The surface that the binder covers on FliJ, a flagellar protein from a Bacillota bacterium, runs along two helices and the loop between them. It mixes hydrophobic side chains with glutamines and charged residues.

Target sequence: MQTFRFSLEKVLQFKTQRENEQSARLAQLQREIYDQRRQLTQILKEQQEILAQWEQVQRGTLSPKVIALYQRHLEYLRRRSYDQRELIAVLDRELEEQRRLLLRMSKERRILERLKERQLEEYRSELLSKEQGFLDEVGNNLYVRNKARGSFSI

The starting design, a 70-residue minibinder with two helices: MKYKIGKRIERFDRELIRHEQRFARLVRRLYRVVARNGDVNTPEGRKLLKQIKRSFKNFKEFIKKVIEEI

Structure prediction before any mutation:
């Protein structure tokens, strides 16, 4: 009895490995985007804190110098926020490109998996047919031998 | 999913810039009024402080919404 062998097994293994590598790259990019979004949230929270501090300062004596310091700090945080959003936009575009590549790799791998499944079913069907043919042959031989033996029992 | 997030971030940026620019303009006007008059407690200064307070409140509320959506 021959074991099943898929003729394109090495090609399937290669494509599976490439897909796994691409999947890992995608996961790494997703973690980077998550980290950058966390940083953006921290910048926005810092802006909120400065505005809350401004509320307290308003109750005391206000000087234009103090007011300008708050405005300068808020402007600085806005610039950081803008830079962060631009980076996230670049990473989002790269993520989309890497997702499209992974989808293509998955489709190619799936085609080979379906072919392997078809060949395996053909192999199992052939194996079952050979087993049935063997059992029929054994049964016929027993019938012929029994018929010949019954001829001598008289 | 990607396009929806990208457009939301873009919308927030334009609104953030608008709030910050309005606040900065009002602060610059107040600084000029105080430099001219030597005191913030003038009719012009008090009017600008009211406008700054309103701008600050709106900006704070907007940032709170942005943080909740992120």
């Amino acid at each position: 009895m021959q074991t099943f062998r898929f003729s394109l097994e090495k090609v399937l293994q290669f494509k599976t490995q490439r897909e796994n590598e691409q999947s890992a790259r995608l996961a790494q990019l997703q973690r980077e985007i998550y980290d950058q979004r966390r940083q953006l949230t921290q910048i926005l929270k810092e802006q909120q804190e400065i505005l809350a501090q401004w509320e307290q300062v308003q109750r005391g004596t206000l000087s234009p110098k103090v007011i300008a310091l708050y405005q300068r700090h808020l402007e600085y945080l806005r610039r950081r926020s803008y830079d962060q959003r631009e980076l996230i936009a670049v990473l989002d575009r790269e993520l989309e490109e890497q997702r499209r590549l992974l989808l293509r790799m998955s489709k190619e791998r799936r085609i080979l998996e379906r072919l392997k499944e078809r060949q395996l079913e053909e192999y199992r069907s052939e194996l079952l047919s050979k087993e049935q043919g063997f059992l029929d042959e054994v049964g016929n031989n027993l019938y012929v031998r029994n018929k010949a033996r019954g001829s001598f029992s008289i | 999913m990607k396009y929806k997030i990208g457009k939301r971030i873009e919308r927030f940026d334009r609104e953030l810039i608008r709030h910050e620019q309005r606040f900065a303009r009002l602060v610059r006007r107040l600084y000029r009024v105080v430099a001219r008059n030597g005191d913030v407690n003038t009719p012009e200064g008090r009017k600008l402080l009211k406008q700054i307070k309103r701008s600050f409140k709106n900006f704070k509320e907007f940032i709170k919404k942005v943080i909740e959506e992120i």

All structures and outcomes here are computed from models of the interface, not measured. Each step makes one or two swaps in the incumbent, the best design so far, and is compared with it. At the outset, the model cannot place the binder on the target with confidence.

## Step 1: Glu20Arg and Tyr31Val

Glu20Arg and Tyr31Val, both in the binder's first helix, are together predicted to diminish binding. One reverses a charge and the other trades an aromatic ring for a small branched side chain. Neither design has a reliable placement, so contacts cannot explain the loss.

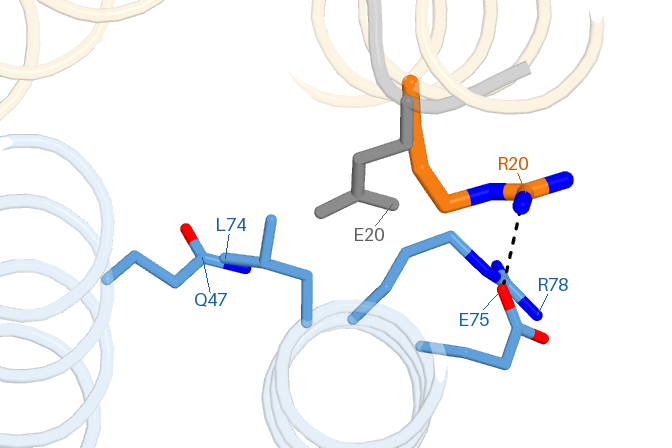
Glu20Arg near target Gln47, Leu74, Glu75 and Arg78, with the old side chain in gray, the new one in orange and target residues in blue. Here and below, any dashes link polar atoms that lie close in one sampled model; only those that persist from model to model count as bonds in the text.

## Step 2: Leu16Lys and Ile70Val

With Leu16Lys and Ile70Val, the design is predicted to bind worse. A hydrophobic side chain in the first helix becomes charged, and the last residue loses a carbon. The docking remains uncertain, and neither swap can be singled out.

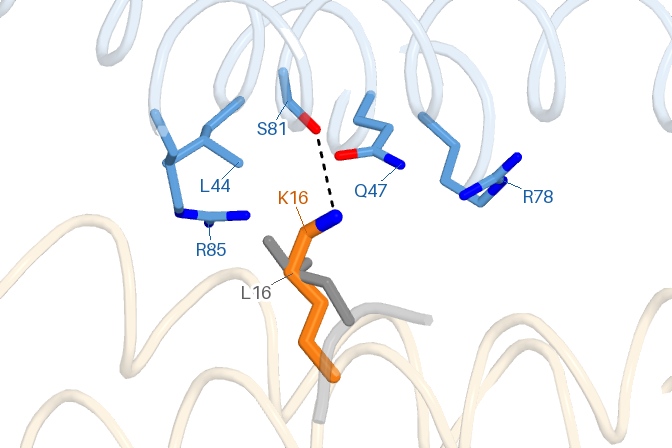
Leu16Lys with target Leu44, Gln47, Arg78, Ser81 and Arg85.

## Step 3: Tyr31Gln

Tyr31Gln leaves predicted binding about the same. Replacing the ring with a flexible amide does not settle the binder onto the target, so this says little about what position 31 prefers.

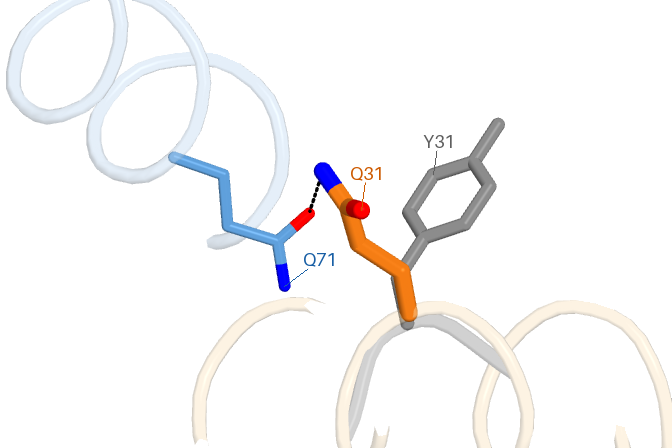
Tyr31Gln beside target Gln71, with the old binder laid onto the new pose.

## Step 4: Ile9Met

Ile9Met makes the design no more or less likely to bind, by the model. The side chain, early in the first helix, stays hydrophobic while losing its branch, and there is still no dependable interface.

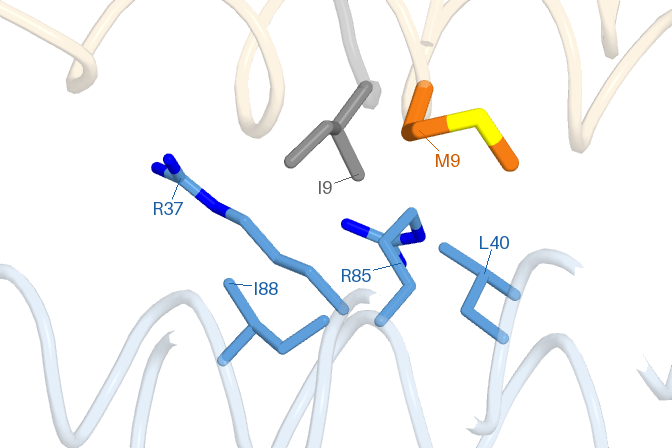
Ile9Met among target Arg37, Leu40, Arg85 and Ile88.

## Step 5: Leu16Ala and Ile52Met

Pairing Leu16Ala with Ile52Met has little effect on predicted binding. A side chain shrinks in the first helix and another becomes more flexible in the second, but the binder's position stays unresolved.

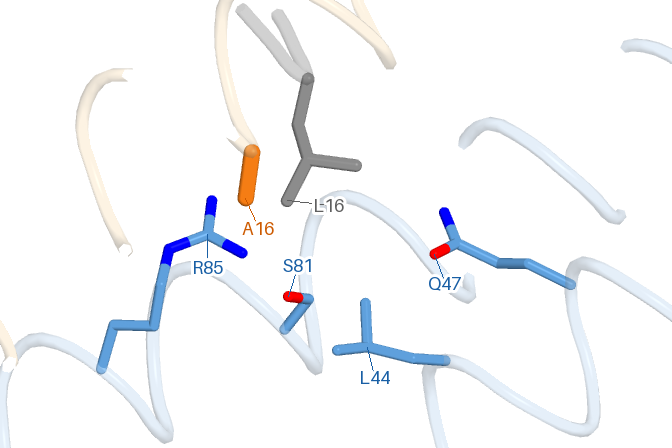
Leu16Ala with target Leu44, Gln47, Ser81 and Arg85.

## Step 6: Asp13Glu and Tyr31Phe

Asp13Glu with Tyr31Phe is predicted to bind about as well as the incumbent. Both swaps are conservative, keeping the acid at 13 and the ring at 31, and the model remains unsure where the binder belongs.

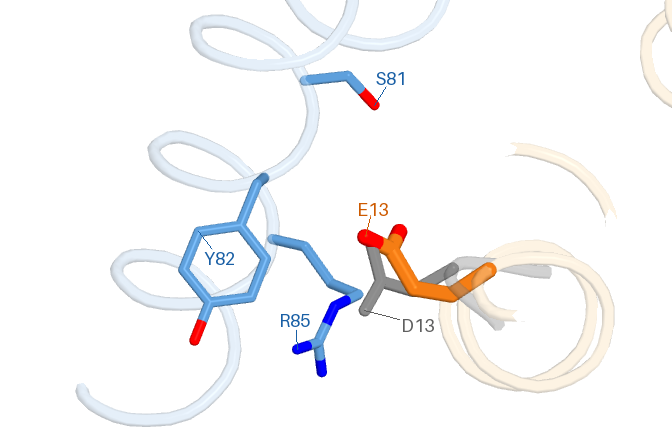
Asp13Glu near target Ser81, Tyr82 and Arg85.

## Step 7: Ile63Tyr and Ile67Glu

Ile63Tyr and Ile67Glu make the design less likely to bind, by the model. They put a bulky ring and a charge on one face of the second helix. That could spoil a hydrophobic surface, though there are no trustworthy contacts to confirm it. The starting design remains the incumbent.

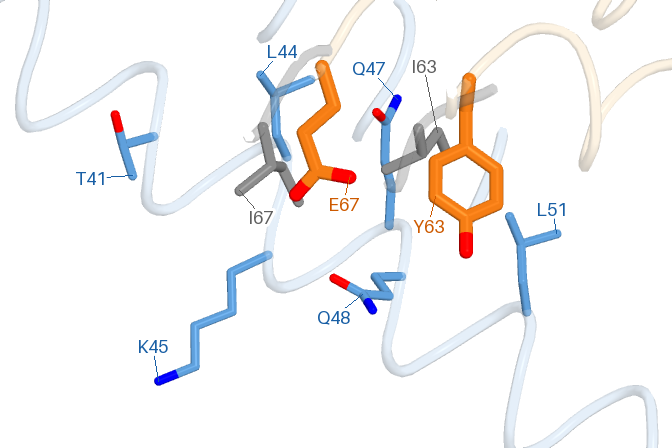
Ile63Tyr and Ile67Glu opposite target Thr41, Leu44, Lys45, Gln47, Gln48 and Leu51.

## Step 8: Asp13Ser

Asp13Ser is predicted to boost binding greatly. The binder now docks in a well-defined way, with Ser13 in its first helix lying against target Arg85 and hydrogen bonding to it.

Charge alone would favor an acid beside arginine, yet neither aspartate nor the glutamate of step 6 gives a defined complex. A plausible inference is that this spot suits a small, neutral side chain, which lets the helix approach closely while still offering a hydrogen bond. This design becomes the incumbent.

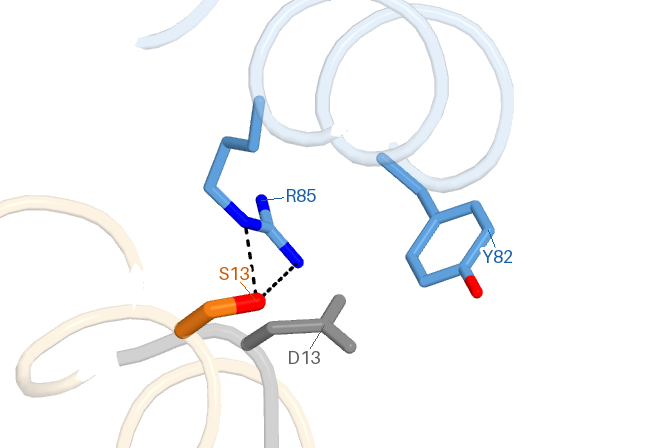
Asp13Ser beside target Tyr82 and Arg85.

## Step 9: Glu10Asn and Ile63Ala

The design carrying Glu10Asn and Ile63Ala is predicted to bind far worse, and its docking becomes uncertain again. In the incumbent, binder Glu10 only grazes target Arg93, whereas Ile63 rests on target Leu44 and Gln48. Alanine is too short to fill the same space, which makes lost packing the likelier cause, although the swaps are not tested separately.

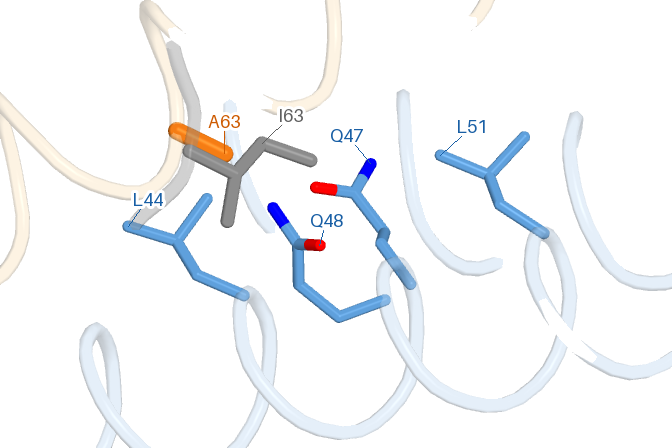
Ile63Ala facing target Leu44, Gln47, Gln48 and Leu51.

## Step 10: Ile9Phe

Ile9Phe is predicted to diminish binding. The ring keeps isoleucine's contacts with target Arg85 and Ile88 and also reaches target Leu40. Elsewhere, however, binder Gly6 loses its backbone hydrogen bond to target Asp92, and Ser13 no longer nestles against Arg85. Binder Arg8 also moves away from the like charge of target Arg37, apparently too little compensation. The larger side chain may gain its extra contact by displacing its neighbors, and the swap is dropped.

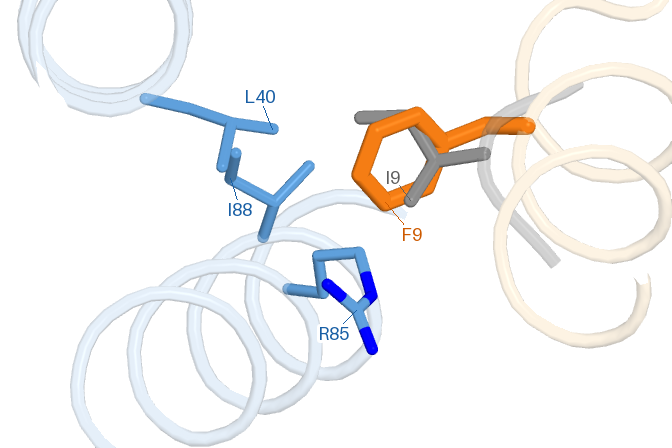
Ile9Phe among target Leu40, Arg85 and Ile88.

## Step 11: Val27Met and Val40Ala

With Val27Met and Val40Ala, the design is predicted to bind better. In the first helix, Val27 meets only target Gln71, while the longer Met27 also reaches target Trp54. A flexible, sulfur-containing side chain is well suited to lying against an aromatic ring. In the binder's loop, Val40 has no lasting target contact, and Ala40 just brushes target Leu62.

Binder Lys60 also gains a salt bridge to target Glu55, while binder Ile17 leaves target Tyr82. The methionine is an appealing explanation, but the gain belongs to the pair. Both swaps join Ser13 in the new incumbent.

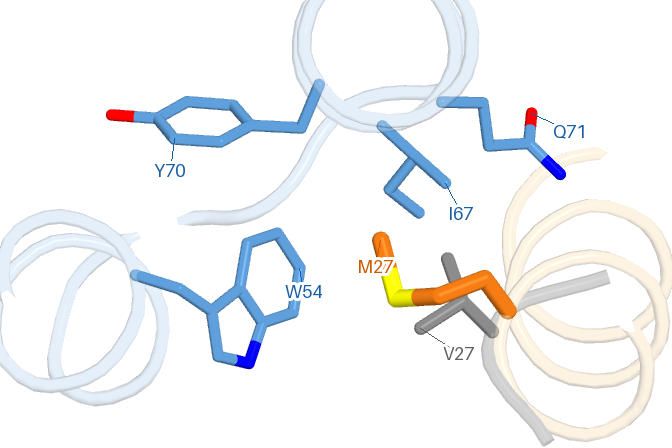
Val27Met with target Trp54, Ile67, Tyr70 and Gln71.

## Step 12: Ile5Lys and Ile70Leu

Predicted binding holds level with Ile5Lys and Ile70Leu. Binder Ile5 sits against target Arg37, Ile88 and Asp92, whereas lysine only skims Arg37. At the other end of the chain, Leu70 keeps the contact with target Leu40 and adds Thr41. Binder Arg8 also leaves the vicinity of Arg37. The gains and losses may cancel, and the incumbent stays.

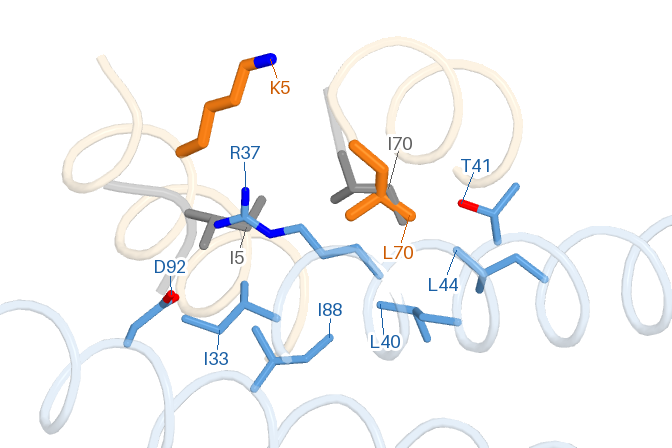
Ile70Leu and Ile5Lys with target Ile33, Arg37, Leu40, Thr41, Leu44, Ile88 and Asp92.

## Step 13: Ile9Phe and Phe59Leu

Ile9Phe, now combined with Phe59Leu, is predicted to bind about as well as the incumbent. Phe9 trades target Ile88 for Leu40 while keeping Arg85, and Leu59 covers target Leu51 as phenylalanine does. Gly6 again loses its hydrogen bond to target Asp92, and binder Ile5 leaves target Arg37.

Meanwhile, the Met27 backbone gains a hydrogen bond to target Gln71, binder Tyr31 reaches target Ala68, and binder Ile63 reaches target Gln47. These additions may offset the cost of the ring seen in step 10, though the background differs too. Neither swap is kept.

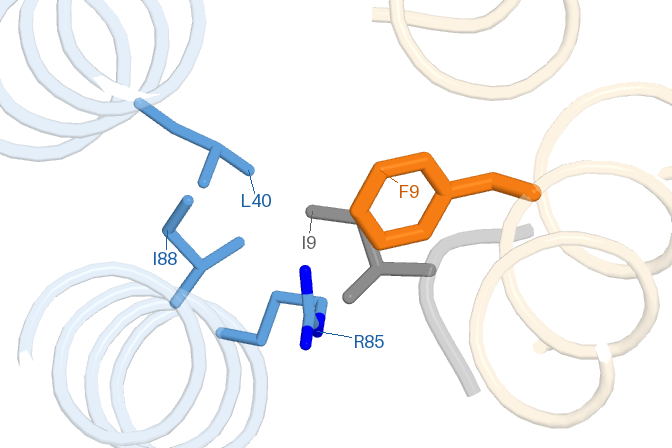
Ile9Phe beside target Leu40, Arg85 and Ile88.

## Step 14: Gly6Arg

Gly6Arg brings no appreciable change in predicted binding. In place of glycine's backbone hydrogen bond to target Asp92, arginine lies along target Ala89, Asp92 and Arg93 and forms salt bridges with Asp92 and Glu96. Repulsion from Arg93 and the cost of immobilizing a long side chain may use up the benefit. Glycine stays.

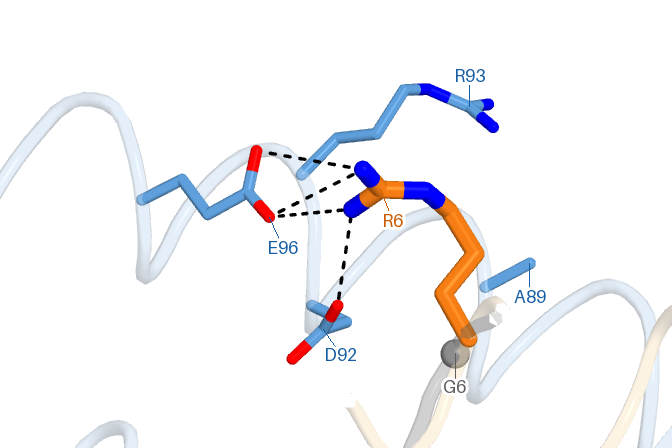
Gly6Arg with target Ala89, Asp92, Arg93 and Glu96.

## Step 15: Lys60Arg

By the model, Lys60Arg leaves the design about as likely to bind. Both residues, in the second helix, hydrogen bond to target Gln48 through the backbone and lean on target Leu51. Arginine adds contact with Ala52 but gives up the salt bridge to Glu55, which looks like an even exchange. Lysine is retained.

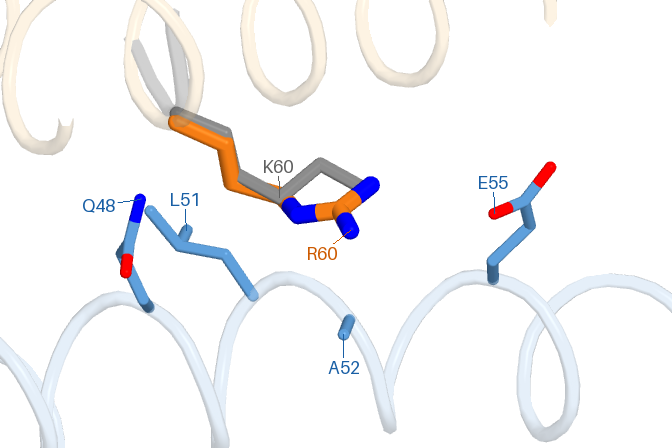
Lys60Arg opposite target Gln48, Leu51, Ala52 and Glu55.

## Step 16: Glu10Ala

Glu10Ala is predicted to neither boost nor diminish binding. The glutamate makes only glancing contact with target Ala89 and Arg93, and alanine makes none that persists. Binder Ala35 also slips off target Pro64. Glu10 stays but appears dispensable, which supports, without proving, the suspicion of Ile63Ala in step 9.

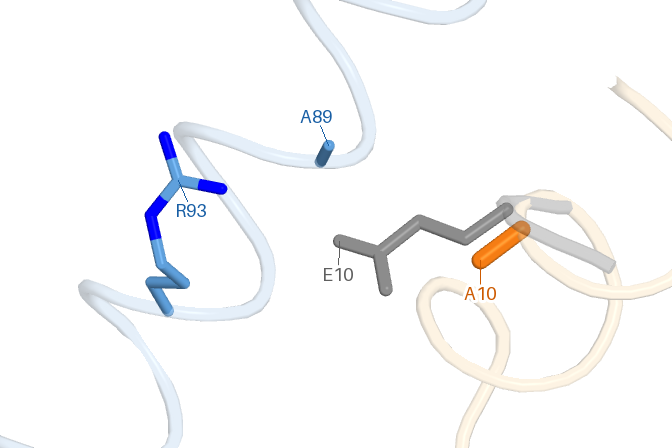
Glu10Ala near target Ala89 and Arg93.

## Step 17: Ile67Lys

With Ile67Lys, predicted binding is essentially unchanged. Binder Ile67 rests on target Leu44 and Lys45, while the lysine finds no steady partner and the whole binder shifts. Binder Ile5 loses target Arg37, Ile88 and Asp92, but Ile9 picks up Gln36 and Arg37, and Glu10 forms a salt bridge with Arg85. The rearrangement seems to compensate, so a level outcome need not mean an unchanged interface. The swap is not adopted.

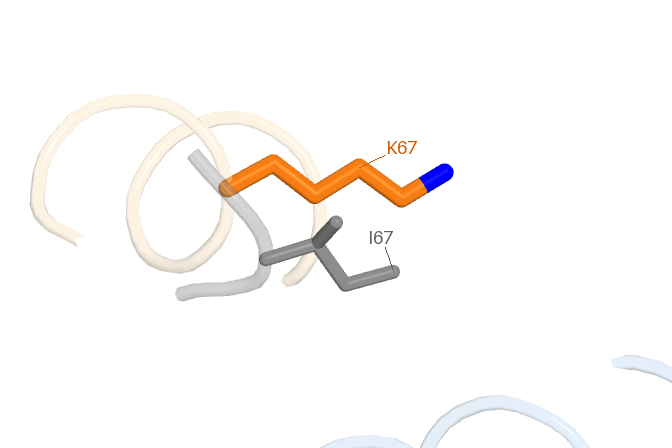
Ile67Lys, with the old binder laid onto the new pose and no target residue close enough to draw.

## Step 18: Ile9Pro and Met27Pro

Ile9Pro and Met27Pro make the design far less likely to bind, by the model. Pro9 loses the hold on target Arg85 and Ile88. Pro27 loses target Trp54 and only grazes target Ile67 and Gln71, and binder Ile5 comes away as well. New contacts, including a salt bridge from binder Glu20 to target Arg85, do not make up the difference. Proline lacks the backbone NH needed for helical hydrogen bonding, so these swaps probably distort the first helix as well as removing packing.

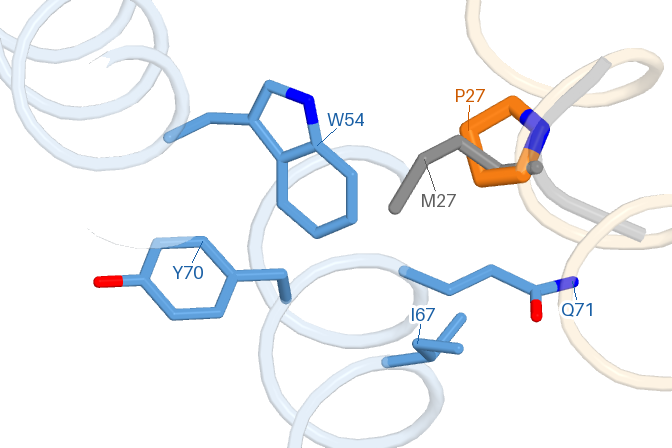
Met27Pro with target Trp54, Ile67, Tyr70 and Gln71.

## What the target wants

The best design is the incumbent from step 11, carrying Asp13Ser, Val27Met and Val40Ala. It has a confidently modelled interface and is predicted to bind far better than the start.

Final sequence: MKYKIGKRIERFSRELIRHEQRFARLMRRLYRVVARNGDANTPEGRKLLKQIKRSFKNFKEFIKKVIEEI

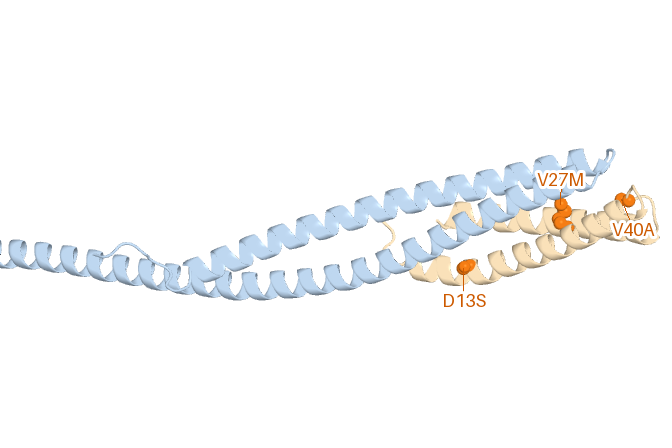
The final complex, with the target in pale blue, the binder in pale orange and the side chains that differ from the start as orange spheres.

The predictions most clearly favor a small, neutral hydrogen-bonding residue at binder position 13, opposite target Arg85. Nearby, they prefer isoleucine to phenylalanine at position 9, against Arg85 and Ile88. Farther along, they favor a long hydrophobic side chain at 27, reaching target Trp54, with the caveat that methionine arrives together with Ala40.

Hydrophobic packing makes up much of the remaining modelled interface. Binder Leu30, Ile52 and Phe56 join Met27 around Trp54, while binder Tyr31 and Val34 cover target Pro64 and Ile67. Binder Phe59, Ile63 and Val66 follow the stripe formed by target Leu51 and Leu44, where a substantial aliphatic side chain at 63 appears important. Among the polar contacts, binder Glu20 hydrogen bonds to target Gln47.

Positions 6, 10 and 60 tolerate the single swaps tried, and added salt bridges bring no predicted gain. The predictions argue against an acid at 13, against stripping the side chain at 63, and against prolines within the first helix.